# Reshaping a nanobody against a Paenibacillus DUF2642 protein

Our target is a DUF2642 domain-containing protein from Paenibacillus.

Target sequence: MNAMLSGKYQSARRSIRILSARIELLEHRVEHLEETVQANILPLPLTRERLHSLVGTSLTVQAFDRKIQGILLSVQPDFLELMDQEGRRVIIPAERITAIDPE

Starting nanobody, numbered sequentially along the chain: DVQLVESGGGLVQPGGSLRLSCAASGRTISTLPMGWFRQAPGKAREFVVAILDKVTVRDAVSLEGRFTISRDNAKNTVYLQINSLRPEDTAVYYCASQNTGGDYMQLDVDAWDYWGQGTLVTVSS

The two are predicted to dock like this:
Amino acid sequence: MNAMLSGKYQSARRSIRILSARIELLEHRVEHLEETVQANILPLPLTRERLHSLVGTSLTVQAFDRKIQGILLSVQPDFLELMDQEGRRVIIPAERITAIDPE
Amino acid sequence: DVQLVESGGGLVQPGGSLRLSCAASGRTISTLPMGWFRQAPGKAREFVVAILDKVTVRDAVSLEGRFTISRDNAKNTVYLQINSLRPEDTAVYYCASQNTGGDYMQLDVDAWDYWGQGTLVTVSS
Repeated sequence: MNAMLSGKYQSARRSIRILSARIELLEHRVEHLEETVQANILPLPLTRERLHSLVGTSLTVQAFDRKIQGILLSVQPDFLELMDQEGRRVIIPAERITAIDPE
Repeated sequence: DVQLVESGGGLVQPGGSLRLSCAASGRTISTLPMGWFRQAPGKAREFVVAILDKVTVRDAVSLEGRFTISRDNAKNTVYLQINSLRPEDTAVYYCASQNTGGDYMQLDVDAWDYWGQGTLVTVSS
């Protein structure tokens, strides 16, 4: 391998190492932001990690005096999204949630 | 019952901005789900954005931050701010509200109980 090809190889290796370090930093920042977002969900009997793990499962959400049953579609910082028994998308503000029953 | 009247539509150039208004009467809207829909010629009416309390939800992928709903409770009015207008945004824009008691909202078009007459937005090519 001549010196010109070796120099391009070493430059590419340095670039890969730099990009890998940037990816690791960005992954750490994403994990931190995800933890911050989960911490802004109302304190419910379920942990925030457990709520995310329940996506795709049926549960019942109590919003004050209303009970809403459906499949959990997403967990957002300020609301939950369910699919009800008629296939409709339901948005429940986190401030309205008083209980969650994962069934 | 609530009456909804949209205004602010018109002819705009691509890249421009427009603010639509929806004045409500007959009922205070501060705790009701309020939303905006649009219907392009020959297309079905489609969800744009909604608000309940401080929660806003958009049709996320196709509208990516260009459409913002806001509410002025003192004026009993909701607004739709449309930025970076494109020719494909040409449509009749409808304001709607939902009679759910305010604890939740359903996003599907058939869940909305009250509708305005619509206001036409035309984006010239």

Every structure and outcome here comes from computation, and none from measurement.

## 1. L52R, D53N and G101V

We begin with three swaps: L52R and D53N in CDR2, and G101V in CDR3. L52 rests on target P93, D53 forms a salt bridge with target R96 near target E95, and G101 grazes target R66.

This mutant is far less likely to bind, by the model. It has no reliable placement, so we cannot read its contacts or blame any one swap. The starting design remains our parent, the best design so far.

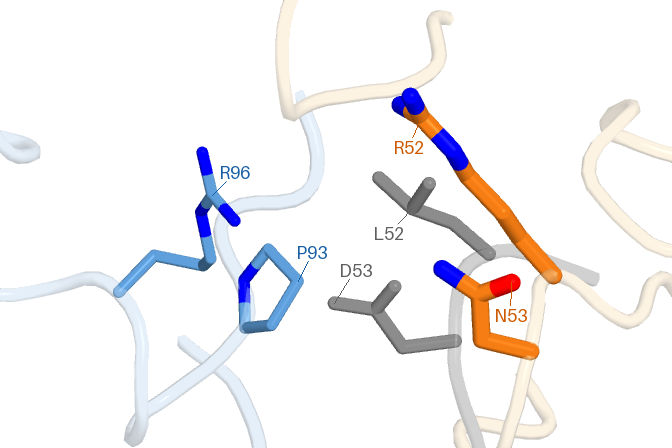
Here are D53N and L52R near target P93 and R96, with old side chains gray, new ones orange and target residues blue. In every panel, a dashed line is a polar contact in that particular model; a bond that most other predictions lack is treated as absent in the text.

## 2. D108E

D108E lengthens an acidic CDR3 side chain that lies against target R88 and hydrogen-bonds to the backbone of target R89.

Predicted affinity increases, and this becomes the parent. Glutamate makes the same contacts, so they don't explain the gain. Perhaps the extra reach lets it make them with less strain.

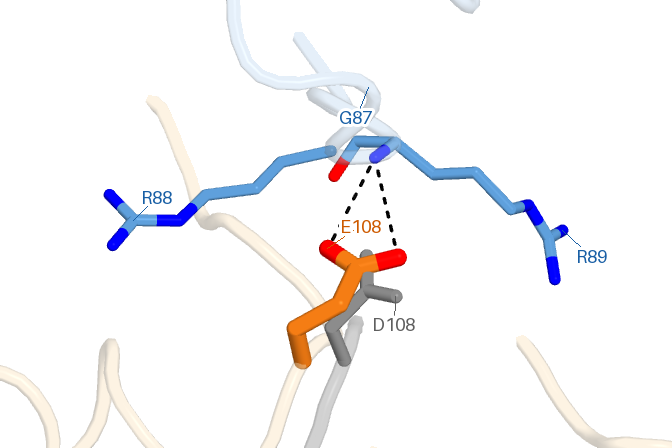
D108E appears beside target G87, R88 and R89.

## 3. V55T

In CDR2, V55T trades a methyl group for a hydroxyl. The valine sits against target D78, F79 and P93.

The mutant is predicted to bind more weakly, so valine stays. Of those partners, threonine keeps only F79, although binder E108 gains contact with target R89. This largely nonpolar patch probably prefers a nonpolar side chain.

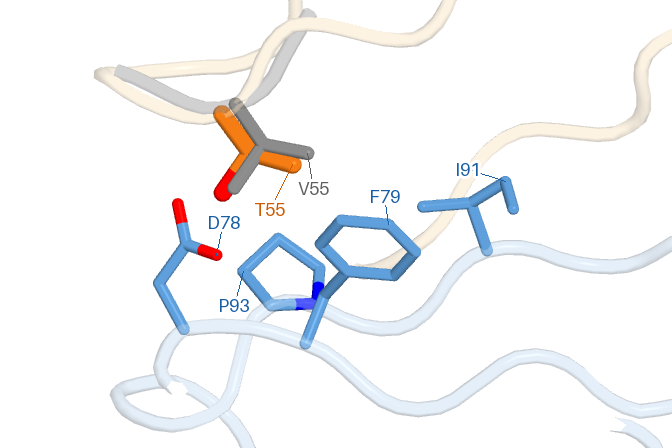
We see V55T with target D78, F79, I91 and P93.

## 4. Q106D

Now take Q106D, in CDR3, where the glutamine hydrogen-bonds to target D84.

Predicted affinity decreases sharply, and we keep the parent. No trustworthy complex emerges, but a reasonable inference is that the new negative charge repels target D84.

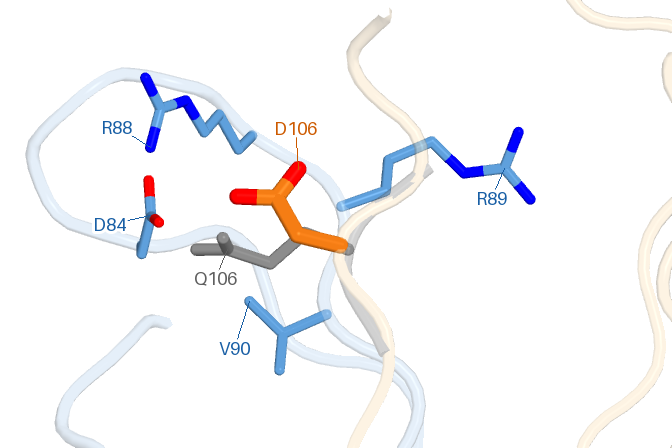
Q106D is laid onto the parent's pose, beside target D84, R88, R89 and V90.

## 5. V55D, D103F and E108T

Next come V55D, D103F and E108T together. V55 covers target D78, F79 and P93, D103 forms a salt bridge with target R96, and E108 engages target R88 and R89.

By the model, binding is far less likely, and the parent stands. The binder's position is too uncertain to separate the effects. Given V55T, though, we might suspect the charge placed against target F79 and acidic D78.

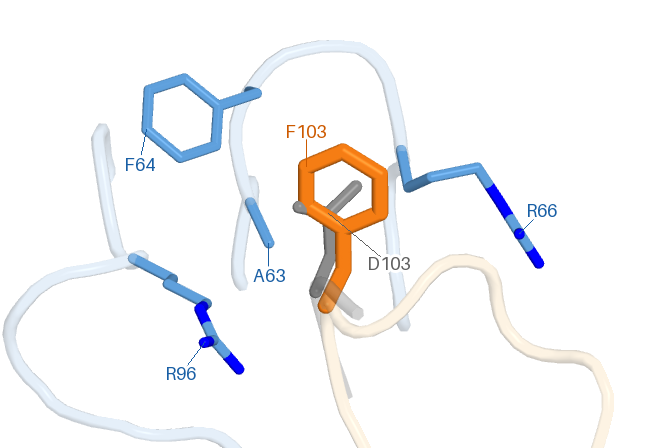
D103F is shown among target A63, F64, R66 and R96.

## 6. L107M

L107M alters a CDR3 residue that pairs backbone to backbone with target R89 and leans on both R89 and I91.

Predicted affinity decreases, so we keep leucine. Methionine preserves those contacts, but binder Y104 loses its contact with target I92. Possibly the branched leucine seats the loop better than a longer, more flexible chain does.

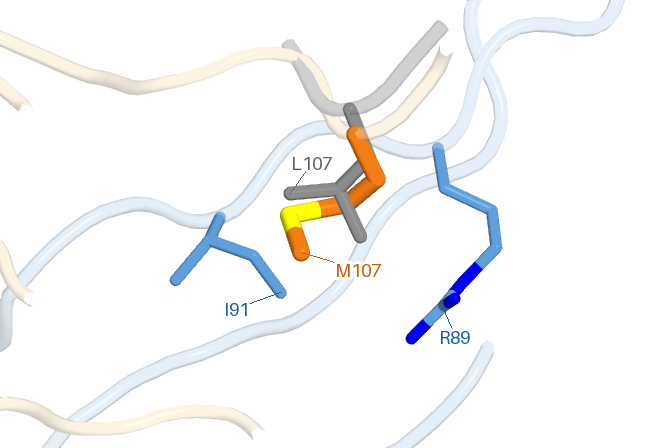
L107M faces target R89 and I91.

## 7. G102D

G102D adds an acidic side chain to a CDR3 glycine that has a backbone hydrogen bond to target R96.

Predicted affinity is essentially unchanged, and glycine stays. Aspartate keeps that bond and adds a salt bridge to R96, while binder E108 picks up packing against target R89. The cost of pulling water away from the charges may cancel their attraction.

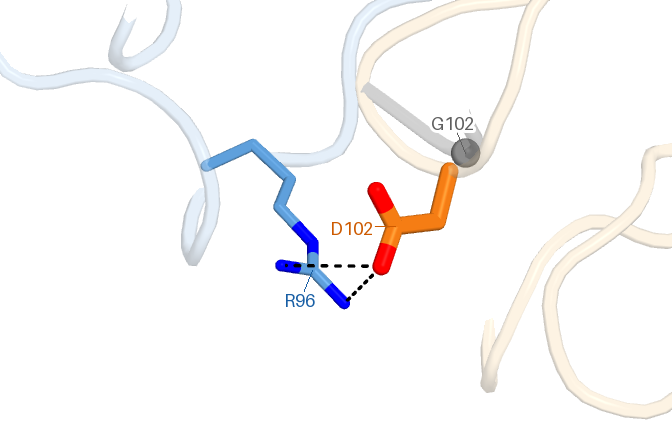
G102D is drawn with target R96.

## 8. N99D, D103G and Q106V

Consider N99D, D103G and Q106V, all in CDR3. N99 has no consistent target partner, D103 has its salt bridge to target R96, and Q106 its hydrogen bond to target D84.

This mutant is predicted to bind more tightly, and all three swaps enter the parent. D99 still lacks a steady partner, G103 only brushes target A63, I92, P93 and R96, and V106 settles against target R88. Glycine's flexibility or valine's packing may help, but we cannot assign credit. We do learn that the old polar contacts are dispensable in this combination.

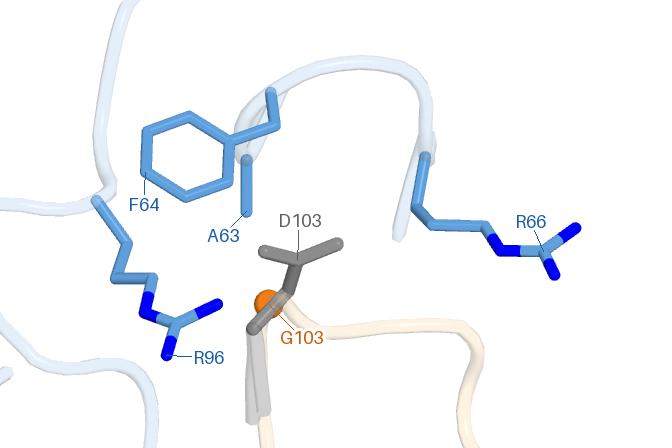
Here is D103G with target A63, F64, R66 and R96.

## 9. G101R

G101R puts a long, positive side chain on a CDR3 glycine that just skims target R66.

The model finds binding about equally likely, so the parent stays. The new arginine lies near the like charge of R66, and surrounding water may soften the repulsion.

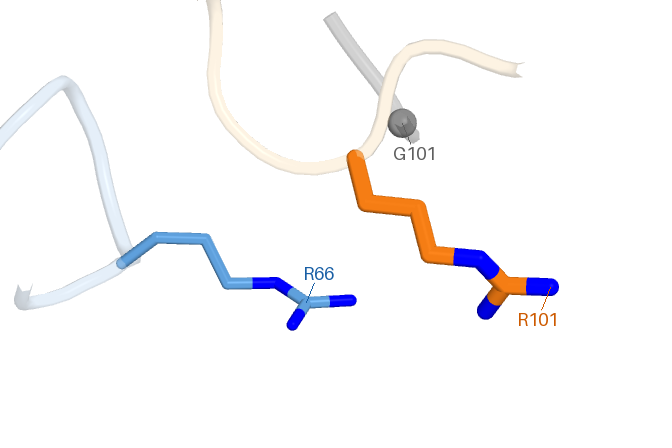
G101R appears near target R66, with the old binder laid onto the new pose.

## 10. D53G

Back in CDR2, D53G removes the aspartate that pairs with target R96 and sits close to negatively charged target E95.

Predicted affinity increases, giving us a new parent. Glycine makes only glancing contact with either residue, and binder L52 now rests against target R96. Relief from repulsion, together with that new packing, probably outweighs the lost salt bridge.

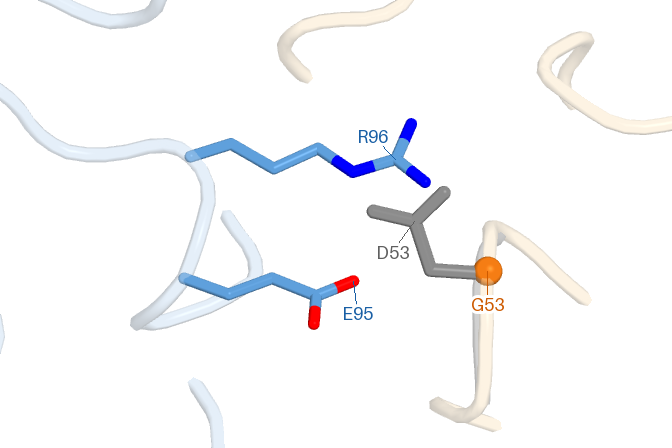
D53G is shown by target E95 and R96, with the old binder laid onto the new pose.

## 11. G103N

G103N restores a side chain at a CDR3 position lightly touching target A63, F64, I92, P93 and R96.

We see little change in predicted affinity and keep glycine. Asparagine lies against target F64, but binder L52 loses contact with target R96, so gain and loss may balance.

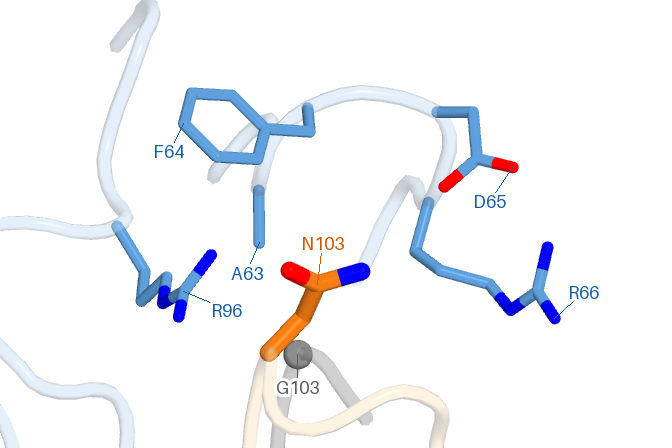
G103N sits among target A63, F64, D65, R66 and R96.

## 12. V109Q

With V109Q, a CDR3 valine that has no lasting target contact becomes polar.

Predicted affinity holds steady, and the parent is retained. Glutamine finds no regular partner either, suggesting that this side chain contributes little to the interface.

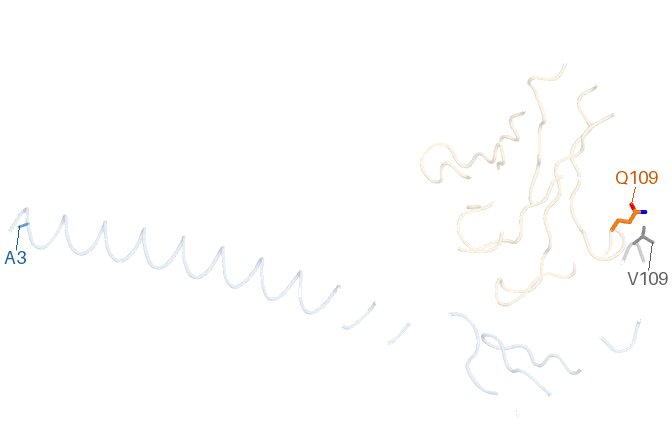
V109Q is pictured with target A3.

## 13. D99Y

D99Y brings an aromatic ring to a CDR3 position that only grazes target R66.

The mutant is predicted to bind about as tightly as the parent, which we keep. Tyrosine also makes just marginal contact with R66, so this position is probably too peripheral for the swap to matter.

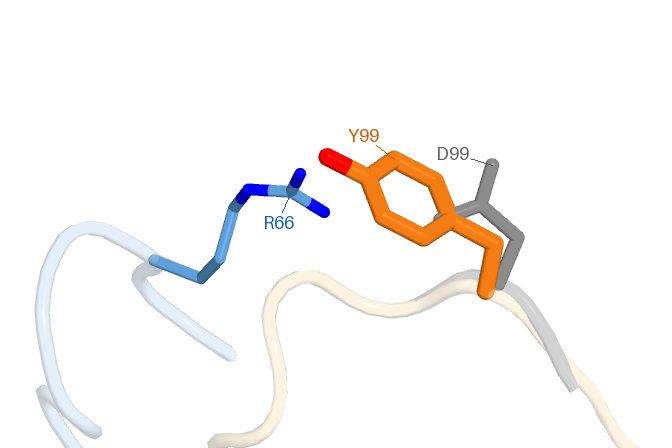
We see D99Y near target R66, with the old binder laid onto the new pose.

## 14. V57L, G102D and Y104N

Here V57L in CDR2 joins G102D and Y104N in CDR3. V57 touches target F79 and I91, G102 has its backbone bond to target R96, and Y104 spreads across target R66, I68, V90 and I92.

The combination is predicted to bind far more weakly, and we leave it behind. L57 keeps its partners, and D102 keeps its bond while adding contact with target F64. But N104 reaches only target I68 and V90, and binder D110 loses its salt bridge to target R88. Removing the ring from a hydrophobic patch is a plausible cause, although this mutant doesn't isolate it.

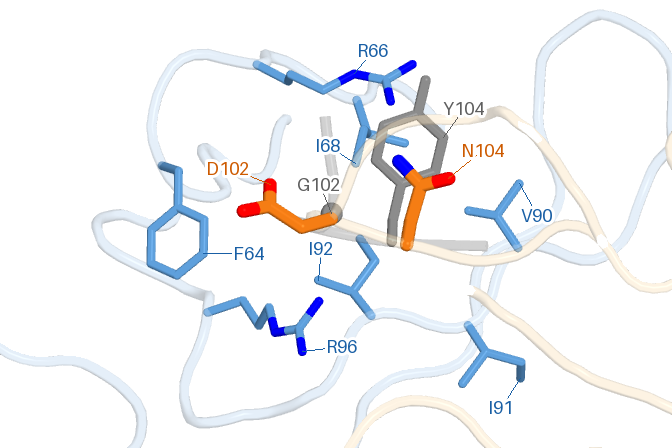
Y104N and G102D appear with target F64, R66, I68, V90, I91, I92 and R96.

## 15. Y104H

Y104H places a smaller ring where tyrosine meets target R66, I68, V90 and I92.

Predicted affinity hardly moves, and tyrosine stays. Histidine gives up target R66 but holds the hydrophobic partners. The bridge from binder D110 to target R88 disappears again, so its loss alone is unlikely to explain the previous mutant. A ring reaching target I92 may matter more.

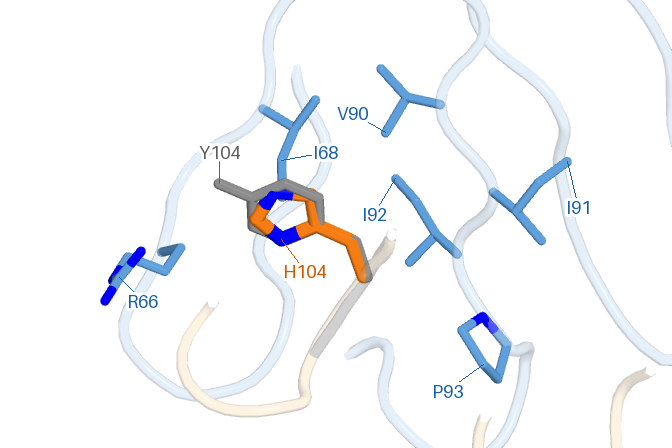
Y104H is shown against target R66, I68, V90, I91, I92 and P93.

## 16. L52M

L52M replaces the CDR2 leucine nestled against target P93 and R96.

Binding is less likely, by the model, so leucine remains. Methionine keeps P93 but loses R96, suggesting that shape matters here as well as hydrophobicity.

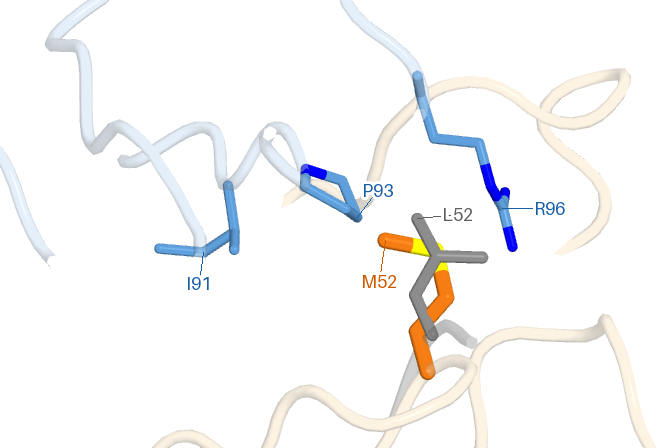
L52M lies beside target I91, P93 and R96.

## What the target wants

Our best design is mutant 10, carrying D53G, N99D, D103G, Q106V and D108E. It is predicted to bind far more tightly than the starting nanobody, with a confidently modelled interface.

Final sequence: DVQLVESGGGLVQPGGSLRLSCAASGRTISTLPMGWFRQAPGKAREFVVAILGKVTVRDAVSLEGRFTISRDNAKNTVYLQINSLRPEDTAVYYCASQDTGGGYMVLEVDAWDYWGQGTLVTVSS

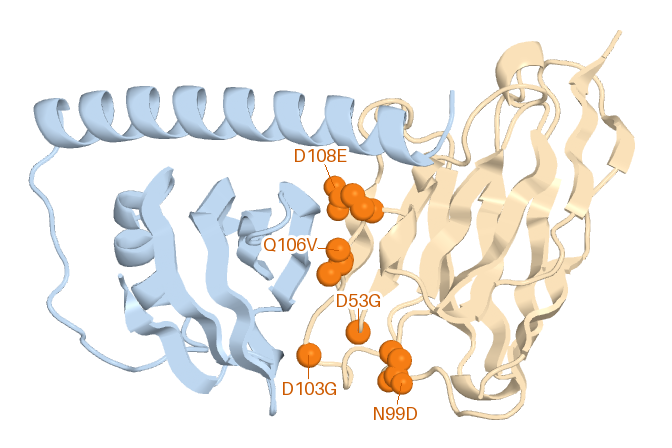
The whole final complex has the target in pale blue, the binder in pale orange and the changed side chains as orange spheres.

The predictions favor a CDR3 that pairs with a target strand, joining the backbones of binder M105 and L107 to target I91 and R89. Around that pairing, they favor leucine at 107, glutamate at 108 against target R88, and probably a ring at 104 over target I68, V90 and I92. Binder V106 and D110 also meet target R88, while backbone hydrogen bonds link binder T100 to target R66, and binder T31 and G102 to target R96.

In CDR2, they favor glycine at 53 and branched, nonpolar L52 and V55 around target P93, with binder V57 alongside on target F79 and I91.

They disfavor methionine at binder positions 52 and 107, a polar side chain at 55, and aspartate at 106. And a salt bridge is no guarantee: adding one to target R96 brings no predicted gain, while two of our improved mutants each give one up.